The target is a gammaproteobacterial phosphoribosyl-ATP pyrophosphatase, an enzyme of histidine biosynthesis.

Target sequence: MSETGLEYLLELQDTIESRRNASTERSYTAQLFAAGSSRIAQKVGEEGVEVAIAAAQGDRPRLKAEAADLLYHLLVLLRSQELSLEDVVTELAQRRR

Starting binder, a 123-residue nanobody: EVQLVESGGGLVKPGGSLRLSCAASGRPFSRLTIAWFRQAPGKEREFVSAISDIGMPTYADSVKGRFTISRDNAKNSLYLQMNSLRAEDTAVYYCAASVGFAEYFEESEFDYWGQGTLVTVSS

A model of the two together, with the target as the first chain:
């Protein structure tokens, strides 16, 4: 249970990688990789807008759902560019703020 | 909330064609993953076709090449063009939608369901 918190994001990243070569007939994530980094990036932007809208409306359940979708697609984008969540965390930590 | 209404079912002879429609209301249609499922008499409901919000269609092997799924976001509608119909295509056809993404296009991933439209393929 202690590993189900934020560490789940690392497990999800591994799961996303395993889906990269799955059949596009059976996996949405495989469809994202097949569509390519530009389309994945567009999805990230779209989810970001939905997060902002939900926040502006004070719709907390929708905000949570859209934030989860944003995180998922961001991880897919990072993997499509051979980057990891760990790379991003390292960047944030190096800013020393 | 999302409401889905199917139409276009009917009786058709083998080799014939039908076009099913599903009208959606409630949430923005372009944000939905939408699918067709079907249930033949005495059988479990099975996947037919889906189209994700990134616009990629997918099909069950049994209908590939004969059925075409499409969406019209301006009309909030989903379509299933069914050609070269066979007796085994006889079923109640359901429109289903997921407000997030559906990773595997499995029945449990869909939150909203229509009441179904009957398609009968018979001589």
């Amino acid at each position: 249970m202690s590993e189900t918190g934020l560490e789940y994001l690392l497990e999800l990243q591994d799961t996303i990688e395993s889906r990269r070569n799955a059949s596009t007939e059976r996996s949405y994530t495989a469809q994202l990789f097949a569509a390519g980094s530009s389309r994945i990036a567009q999805k990230v932007g779209e989810e970001g807008v939905e997060v902002a809208i939900a926040a502006a409306q004070g719709d907390r359940p929708r905000l949570k759902a859209e934030a989860a979708d944003l995180l998922y697609h961001l991880l897919v984008l990072l993997r499509s560019q051979e980057l990891s969540l760990e790379d991003v965390v390292t960047e944030l930590a190096q800013r020393r703020r | 909330e999302v409401q889905l209404v199917e139409s276009g079912g009917g009786l058709v002879k083998p080799g014939g064609s039908l076009r099913l429609s599903c009208a959606a209301s409630g949430r923005p249609f372009s944000r939905l993953t939408i699918a067709w499922f079907r249930q033949a008499p005495g059988k479990e409901r099975e996947f037919v076709s889906a189209i994700s919000d990134i616009g990629m269609p997918t099909y069950a092997d049994s209908v590939k090449g004969r059925f075409t799924i499409s969406r019209d976001n301006a009309k909030n509608s989903l379509y299933l063009q069914m050609n070269s119909l066979r007796a085994e295509d006889t079923a109640v056809y359901y429109c289903a939608a997921s407000v997030g993404f559906a990773e595997y296009f499995e029945e449990s991933e869909f939150d909203y369901w229509g009441q179904g439209t009957l398609v009968t393929v018979s001589s």

Numbering runs sequentially along each chain, with no antibody scheme. The target's site is mostly helical, with a loop from Thr24 to Ser27. It offers aromatic Tyr28 and Tyr72, basic residues such as Arg19 and Lys43, and acidic ones such as Glu47, Glu50, Glu66 and Asp69.

All structures and changes in binding described here are computational predictions, unconfirmed by experiment. Each variant is made from, and compared with, the incumbent, the best design so far.

## Variant 1: position 101

Asparagine in place of Phe101, in the binder's CDR3 loop, is predicted to be deleterious. The phenyl ring lies against target Tyr28, Tyr72 and His73, whereas asparagine reaches only the tyrosines. A small polar amide probably covers this aromatic patch poorly. The starting design remains the incumbent.

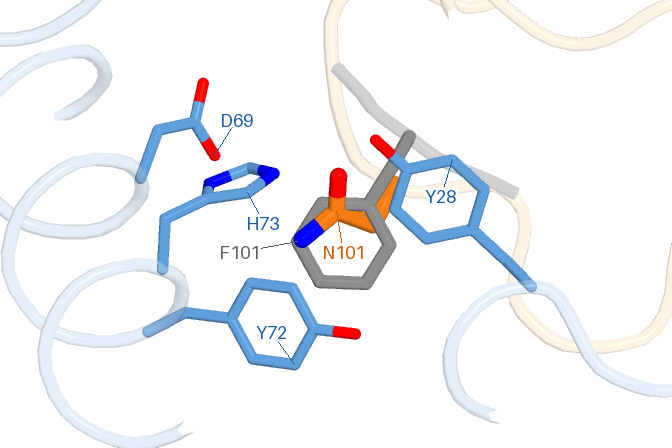
Asparagine (orange) in place of Phe101 (gray), with target Tyr28, Asp69, Tyr72 and His73 in blue. These views use one predicted model apiece and draw its polar contacts as dashes; the description keeps to bonds found in a majority of the models.

## Variant 2: positions 28, 58, 98 and 105

Threonine in place of Pro28, tyrosine in place of Thr58, arginine in place of Ser98 and leucine in place of Phe105 are together predicted to be deleterious. Tyrosine trades a hydrogen bond to the target's Glu25 backbone for one to Gln31, and leucine loses the contact with target Arg26. Either loss could matter; positions 28 and 98 make no lasting contact before or after.

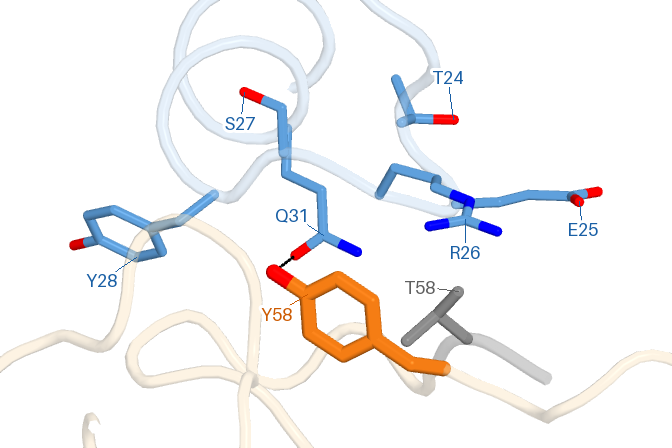
Tyrosine in place of Thr58, beside target Thr24 to Tyr28 and Gln31.

## Variant 3: positions 56, 58, 100 and 101

This variant puts phenylalanine in place of Met56, serine in place of Thr58, histidine in place of Gly100 and tyrosine in place of Phe101. It is predicted to be beneficial and becomes the incumbent.

Where glycine only grazes target Asp69, histidine hydrogen-bonds to it and also rests on Ala65. Phenylalanine keeps methionine's contact with target Gln31 and exchanges Ala35 for Thr24 and Ala34. Serine preserves the bond to the target's Glu25 backbone, and tyrosine stays on target Tyr28 and Tyr72 while leaving His73. The added coverage plausibly helps, though no mutation can be credited alone.

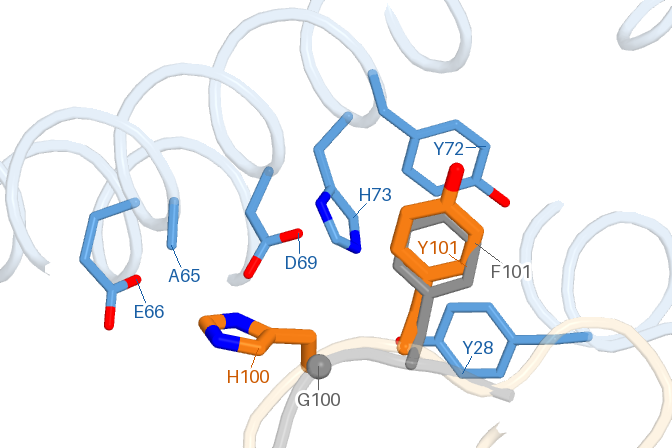
Tyrosine in place of Phe101 and histidine in place of Gly100, near target Tyr28, Ala65, Asp69 and Tyr72.

## Variant 4: position 103

Tryptophan in place of Glu103 is predicted to be deleterious. Glutamate hydrogen-bonds to target Ser27 and Thr29, and its backbone pairs with that of target Tyr28. Tryptophan abandons these bonds to lie against target Leu12, Arg19 and Tyr72. Extra bulk apparently cannot replace a polar network where the target's loop enters a helix.

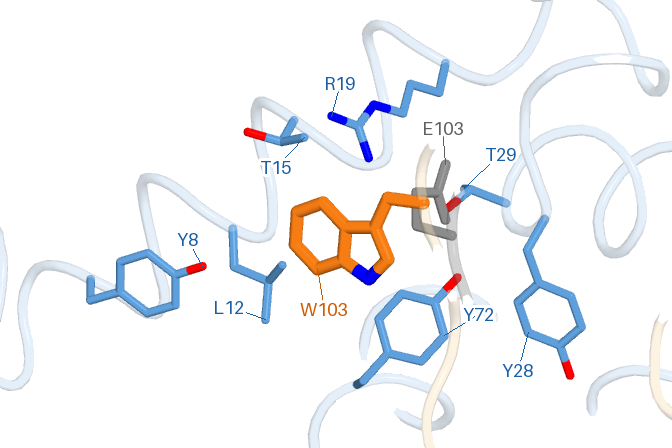
Tryptophan in place of Glu103, among target Leu12, Arg19, Tyr28, Thr29 and Tyr72.

## Variant 5: positions 56, 99, 101 and 102

With methionine in place of Phe56, leucine in place of Val99, phenylalanine in place of Tyr101 and proline in place of Ala102, the predicted effect is deleterious. Methionine gives up target Thr24 and Ala34 for Ala35, and binder Asp53 loses its hydrogen bond to target Tyr28. Phenylalanine actually touches more residues than tyrosine, adding target Asp69 and His73, so contacts alone are an unreliable guide. Positions 99 and 102 hardly engage the target.

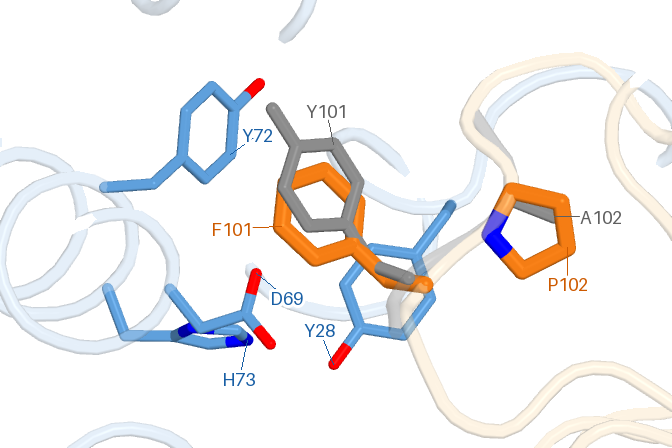
Phenylalanine in place of Tyr101 and proline in place of Ala102, with target Tyr28, Asp69, Tyr72 and His73.

## Variant 6: positions 27, 52, 100 and 101

Tyrosine in place of Arg27, asparagine in place of Ser52, lysine in place of His100 and alanine in place of Tyr101 are jointly predicted to be strongly deleterious. In the incumbent, these positions supply, respectively, a salt bridge to target Glu66, hydrogen bonds to Gln31 and Asp69, and packing against Tyr28 and Tyr72. The variant cannot be placed reliably on the target, perhaps because all three binding loops are disturbed at once.

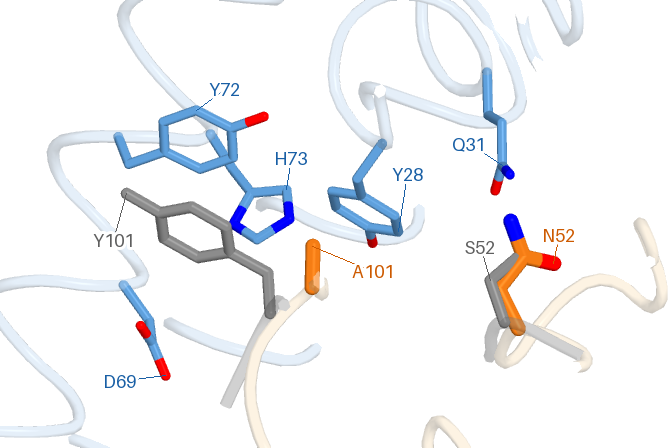
Alanine in place of Tyr101 and asparagine in place of Ser52, overlaid on the incumbent's pose near target Tyr28, Gln31 and Tyr72.

## Variant 7: position 53

In CDR2, tryptophan in place of Asp53 is predicted to be deleterious. A hydrogen bond to target Tyr28 survives, but the salt bridge to Lys43 and the backbone bond to Arg39 give way to simple packing. Binder Ile54 also loses contact with those two basic residues. The large ring likely both removes a useful charge and crowds its neighbour.

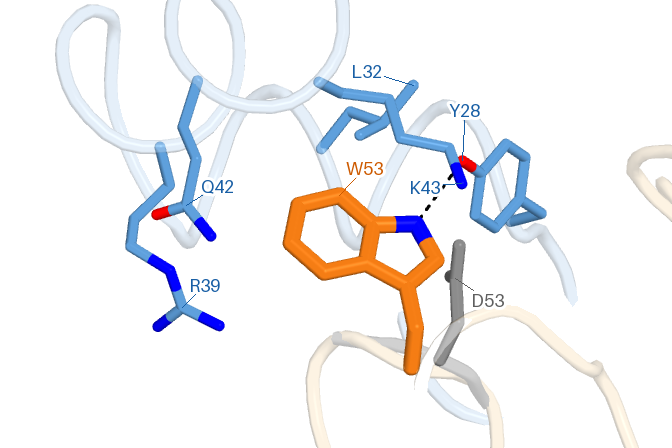
Tryptophan in place of Asp53, beside target Tyr28, Arg39 and Lys43.

## Variant 8: positions 28, 102, 106 and 109

Combining threonine in place of Pro28, arginine in place of Ala102, glycine in place of Glu106 and aspartate in place of Glu109 is predicted to be beneficial. All four are carried forward. None does more than brush the target, so their own contacts do not explain the gain. Elsewhere, binder Arg31 gains a salt bridge to target Glu66, and binder Tyr101 a backbone hydrogen bond to target Asp69, suggesting an indirect effect on how the loops sit.

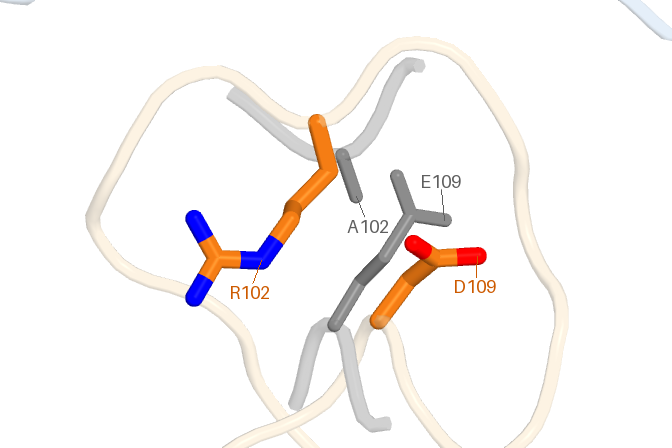
Arginine in place of Ala102 and aspartate in place of Glu109, with no target residue near enough to show.

## Variant 9: positions 27, 53, 103 and 104

Here the binder has tyrosine in place of Arg27, leucine in place of Asp53, isoleucine in place of Glu103 and phenylalanine in place of Tyr104. The set is predicted to be strongly deleterious, and no dependable binding arrangement emerges. The first three original residues form salt bridges with target Glu66, Lys43 and Arg19, and the fourth hydrogen-bonds to Arg19. Uncharged, more hydrophobic replacements are probably a poor match for these partners.

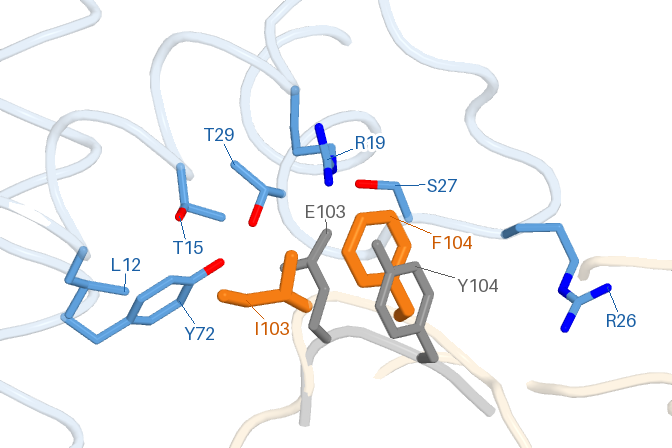
Isoleucine in place of Glu103 and phenylalanine in place of Tyr104, near target Arg19, Ser27 and Thr29.

## Variant 10: positions 52, 56, 101 and 104

Glycine in place of Ser52, valine in place of Phe56, arginine in place of Tyr101 and leucine in place of Tyr104 are predicted to be strongly deleterious as a group. They remove the serine that bonds to target Gln31, the rings covering Ala34, Tyr28 and Tyr72, and the tyrosine that bonds to Arg19. The modelled complex is too uncertain to show new contacts, but lost aromatic packing is a plausible cause.

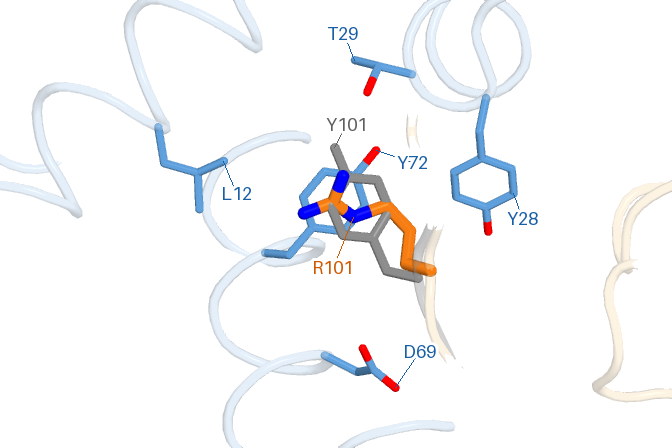
Arginine in place of Tyr101, with target Tyr28, Asp69 and Tyr72.

## Variant 11: positions 100, 101, 103 and 105

Changing CDR3 with asparagine in place of His100, methionine in place of Tyr101, histidine in place of Glu103 and asparagine in place of Phe105 is predicted to be deleterious. Positions 100 and 101 lose their bonds to target Asp69 and nearly all their packing. At 103, glutamate's network shrinks to a hydrogen bond with target Arg19, and the faint contacts at 105 vanish. The whole loop appears to loosen.

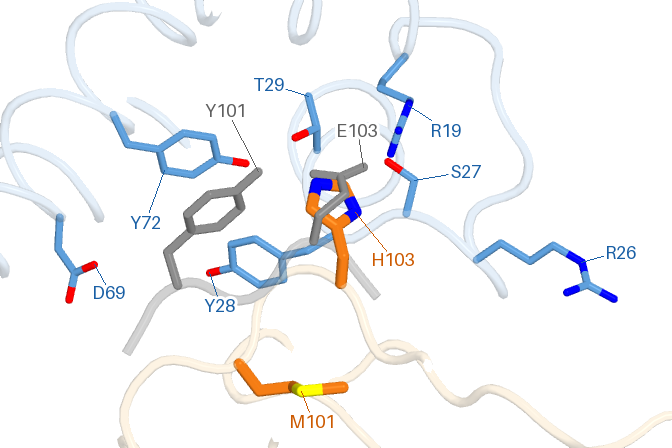
Histidine in place of Glu103 and methionine in place of Tyr101, near target Arg19, Tyr28, Asp69 and Tyr72.

## Variant 12: position 98

On its own, arginine in place of Ser98 is predicted to be beneficial, and it joins the incumbent. Serine makes no persistent contact and arginine only skims target Tyr28, so the contacts leave the gain unexplained. The same mutation appears in variant 2, a reminder that a rejected combination can contain something useful in another setting.

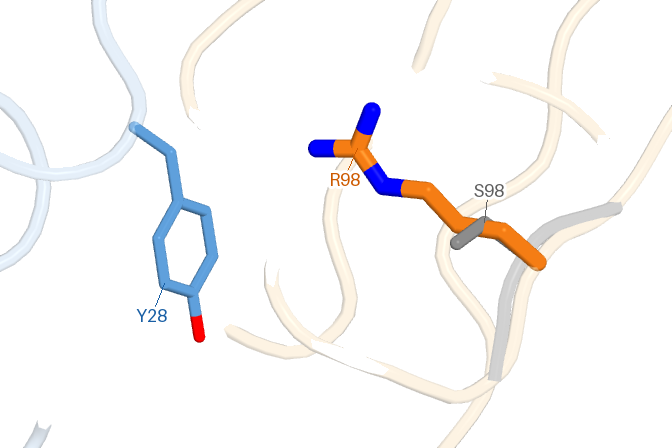
Arginine in place of Ser98, with target Tyr28.

## Variant 13: position 100

Tyrosine in place of His100 is predicted to be neutral, so histidine stays. Both rings lie across target Ala65, Glu66 and Asp69, while the hydrogen bond moves from Asp69 to Glu66. Either ring seems able to cover this acidic stretch and donate a bond to it.

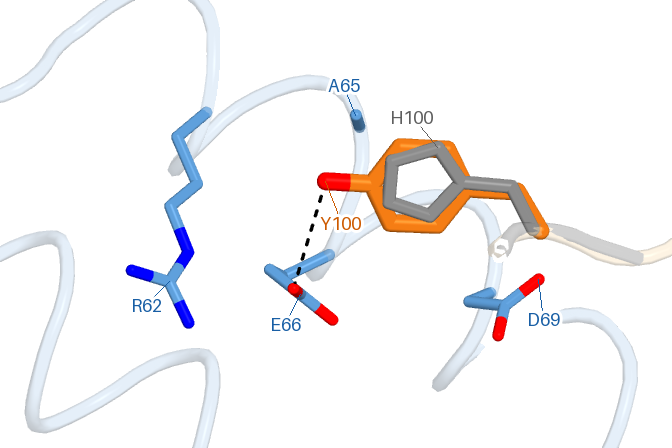
Tyrosine in place of His100, beside target Arg62, Ala65, Glu66 and Asp69.

## Variant 14: position 104

For glycine in place of Tyr104, the predicted effect is neutral. The hydrogen bond to target Arg19 disappears, leaving a glancing contact with Arg26. That bond may add little because binder Glu103 already pairs with the same arginine. The incumbent is unchanged.

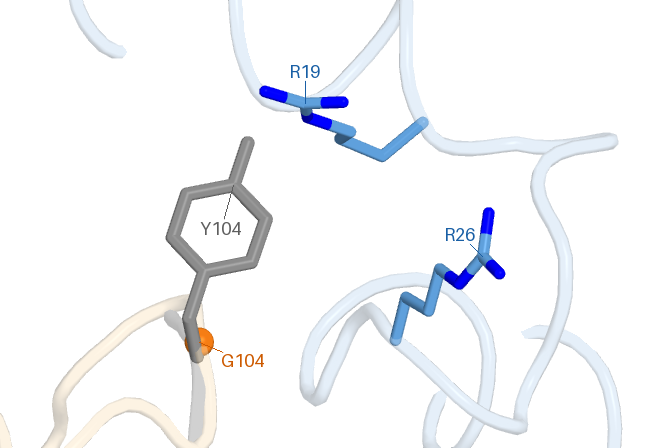
Glycine in place of Tyr104, with target Arg19 and Arg26.

## Variant 15: position 104

Leucine in place of Tyr104 is also predicted to be neutral and is not adopted. It lacks the hydrogen bond and only brushes target Arg19 and Arg26. With both glycine and leucine tolerated, this position probably contributes little.

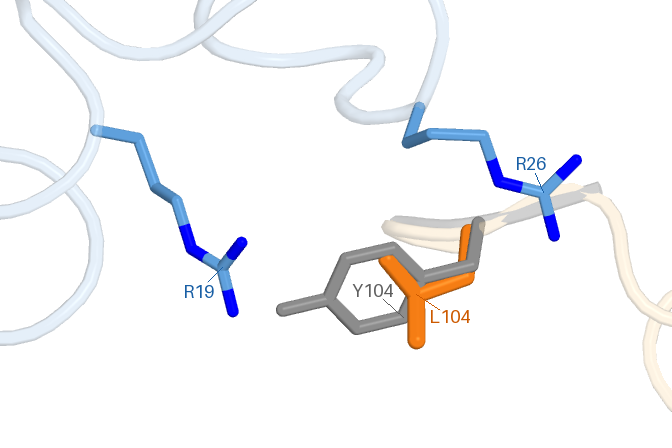
Leucine in place of Tyr104, with target Arg19 and Arg26.

## Variant 16: positions 56, 58, 100 and 101

Methionine in place of Phe56, tyrosine in place of Ser58, tyrosine in place of His100 and phenylalanine in place of Tyr101 are together predicted to be strongly deleterious. Position 56 leaves target Thr24, and both position 58 and binder Tyr59 lose their hydrogen bonds to target Glu25. Since position 101 keeps its contacts and the mutation at 100 is predicted neutral alone, suspicion falls on CDR2's hold on the target loop.

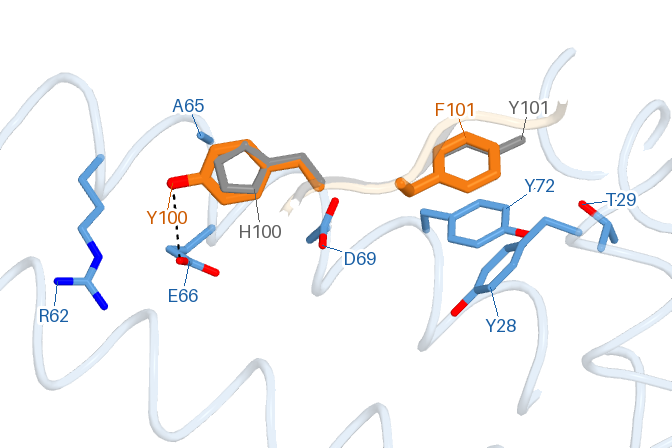
Phenylalanine in place of Tyr101 and tyrosine in place of His100, near target Tyr28, Glu66, Asp69 and Tyr72.

## Variant 17: positions 56, 58, 101 and 105

This variant carries methionine in place of Phe56, threonine in place of Ser58, phenylalanine in place of Tyr101 and leucine in place of Phe105, and is predicted to be strongly deleterious. Positions 56 and 101 keep their partners, but leucine loses target Arg26 and Tyr28, and the bonds from positions 58 and 59 to target Glu25 again disappear. Threonine does make its bond in the starting design, so that loss likely depends on the surrounding residues.

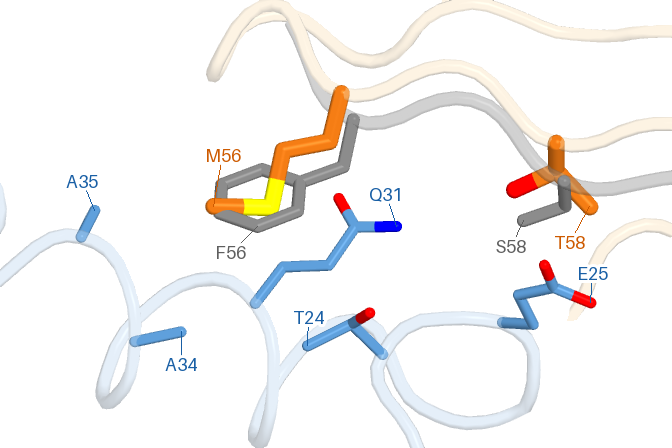
Methionine in place of Phe56 and threonine in place of Ser58, beside target Thr24, Glu25, Gln31 and Ala34.

## Variant 18: positions 53, 56, 59 and 105

With threonine in place of Asp53, arginine in place of Phe56, leucine in place of Tyr59 and methionine in place of Phe105, the predicted effect is strongly deleterious. The salt bridge to target Lys43 becomes a plain hydrogen bond, and positions 53 and 105 both leave target Tyr28. Arginine retains only target Gln31, perhaps because its charge suits the nearby alanines poorly. Leucine keeps the backbone bond to target Glu25, which needs no particular side-chain group.

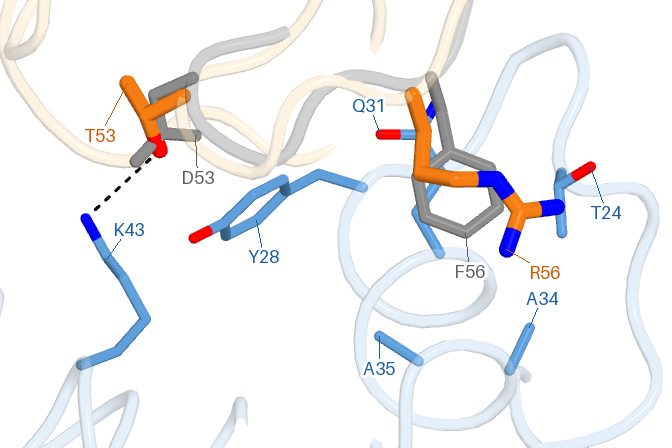
Arginine in place of Phe56 and threonine in place of Asp53, near target Tyr28, Gln31, Ala34 and Lys43.

## Variant 19: position 101

Lysine in place of Tyr101 is predicted to be deleterious. It still lies along target Tyr28 and Tyr72, but loses the backbone bond to Asp69 and forms no salt bridge in return. Binder Phe105 also slips off target Tyr28. As with asparagine in variant 1, the patch seems to prefer a flat ring.

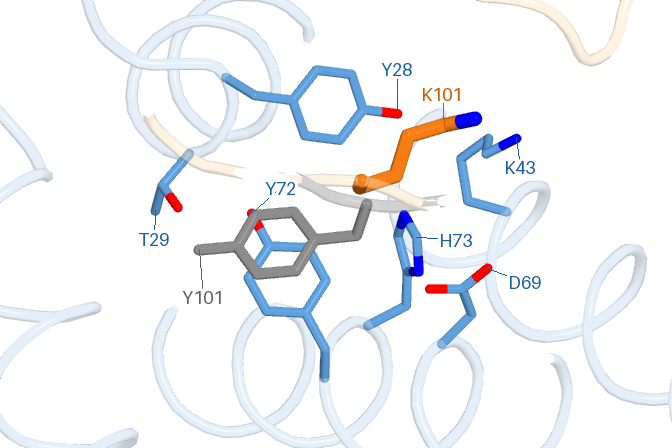
Lysine in place of Tyr101, among target Tyr28, Lys43, Asp69 and Tyr72.

## The resulting design

The best design is variant 12, which also carries the mutations of variants 3 and 8. It is predicted to bind far better than the starting nanobody, and its interface is modelled with confidence.

Final sequence: EVQLVESGGGLVKPGGSLRLSCAASGRTFSRLTIAWFRQAPGKEREFVSAISDIGFPSYADSVKGRFTISRDNAKNSLYLQMNSLRAEDTAVYYCAARVHYREYFGESDFDYWGQGTLVTVSS

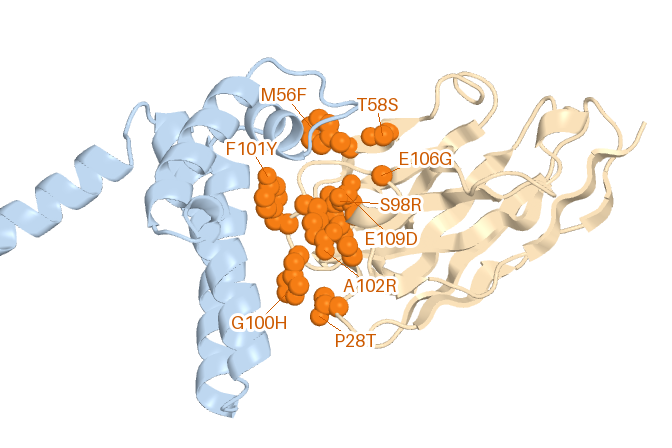
The final complex, with the target pale blue, the binder pale orange and side chains that differ from the start as orange spheres.

The predictions favor a binder that surrounds target Tyr28 and matches the charges around it. In CDR3, that means an aromatic ring at 101 against the target's tyrosines, glutamate at 103 for target Arg19, Ser27 and Thr29, and histidine or tyrosine at 100 on the acidic helix. Arginine is favored at 98 for unclear reasons, while 104 is permissive.

In CDR2, they favor aspartate at 53 opposite target Lys43. Phenylalanine at 56 and a small hydroxyl side chain at 58 also look preferable, as does phenylalanine at CDR3 position 105, though that evidence comes only from combined mutations. Binder Arg31, facing the target's glutamates, and Ile54, against target Tyr28 and Leu32, are well connected but untested.

The changes to avoid, by these predictions, are replacing the acids at 53 or 103 with bulky hydrophobic residues, exchanging the ring at 101 for a small polar or flexible charged side chain, and combining mutations that break the hydrogen bonds to target Glu25.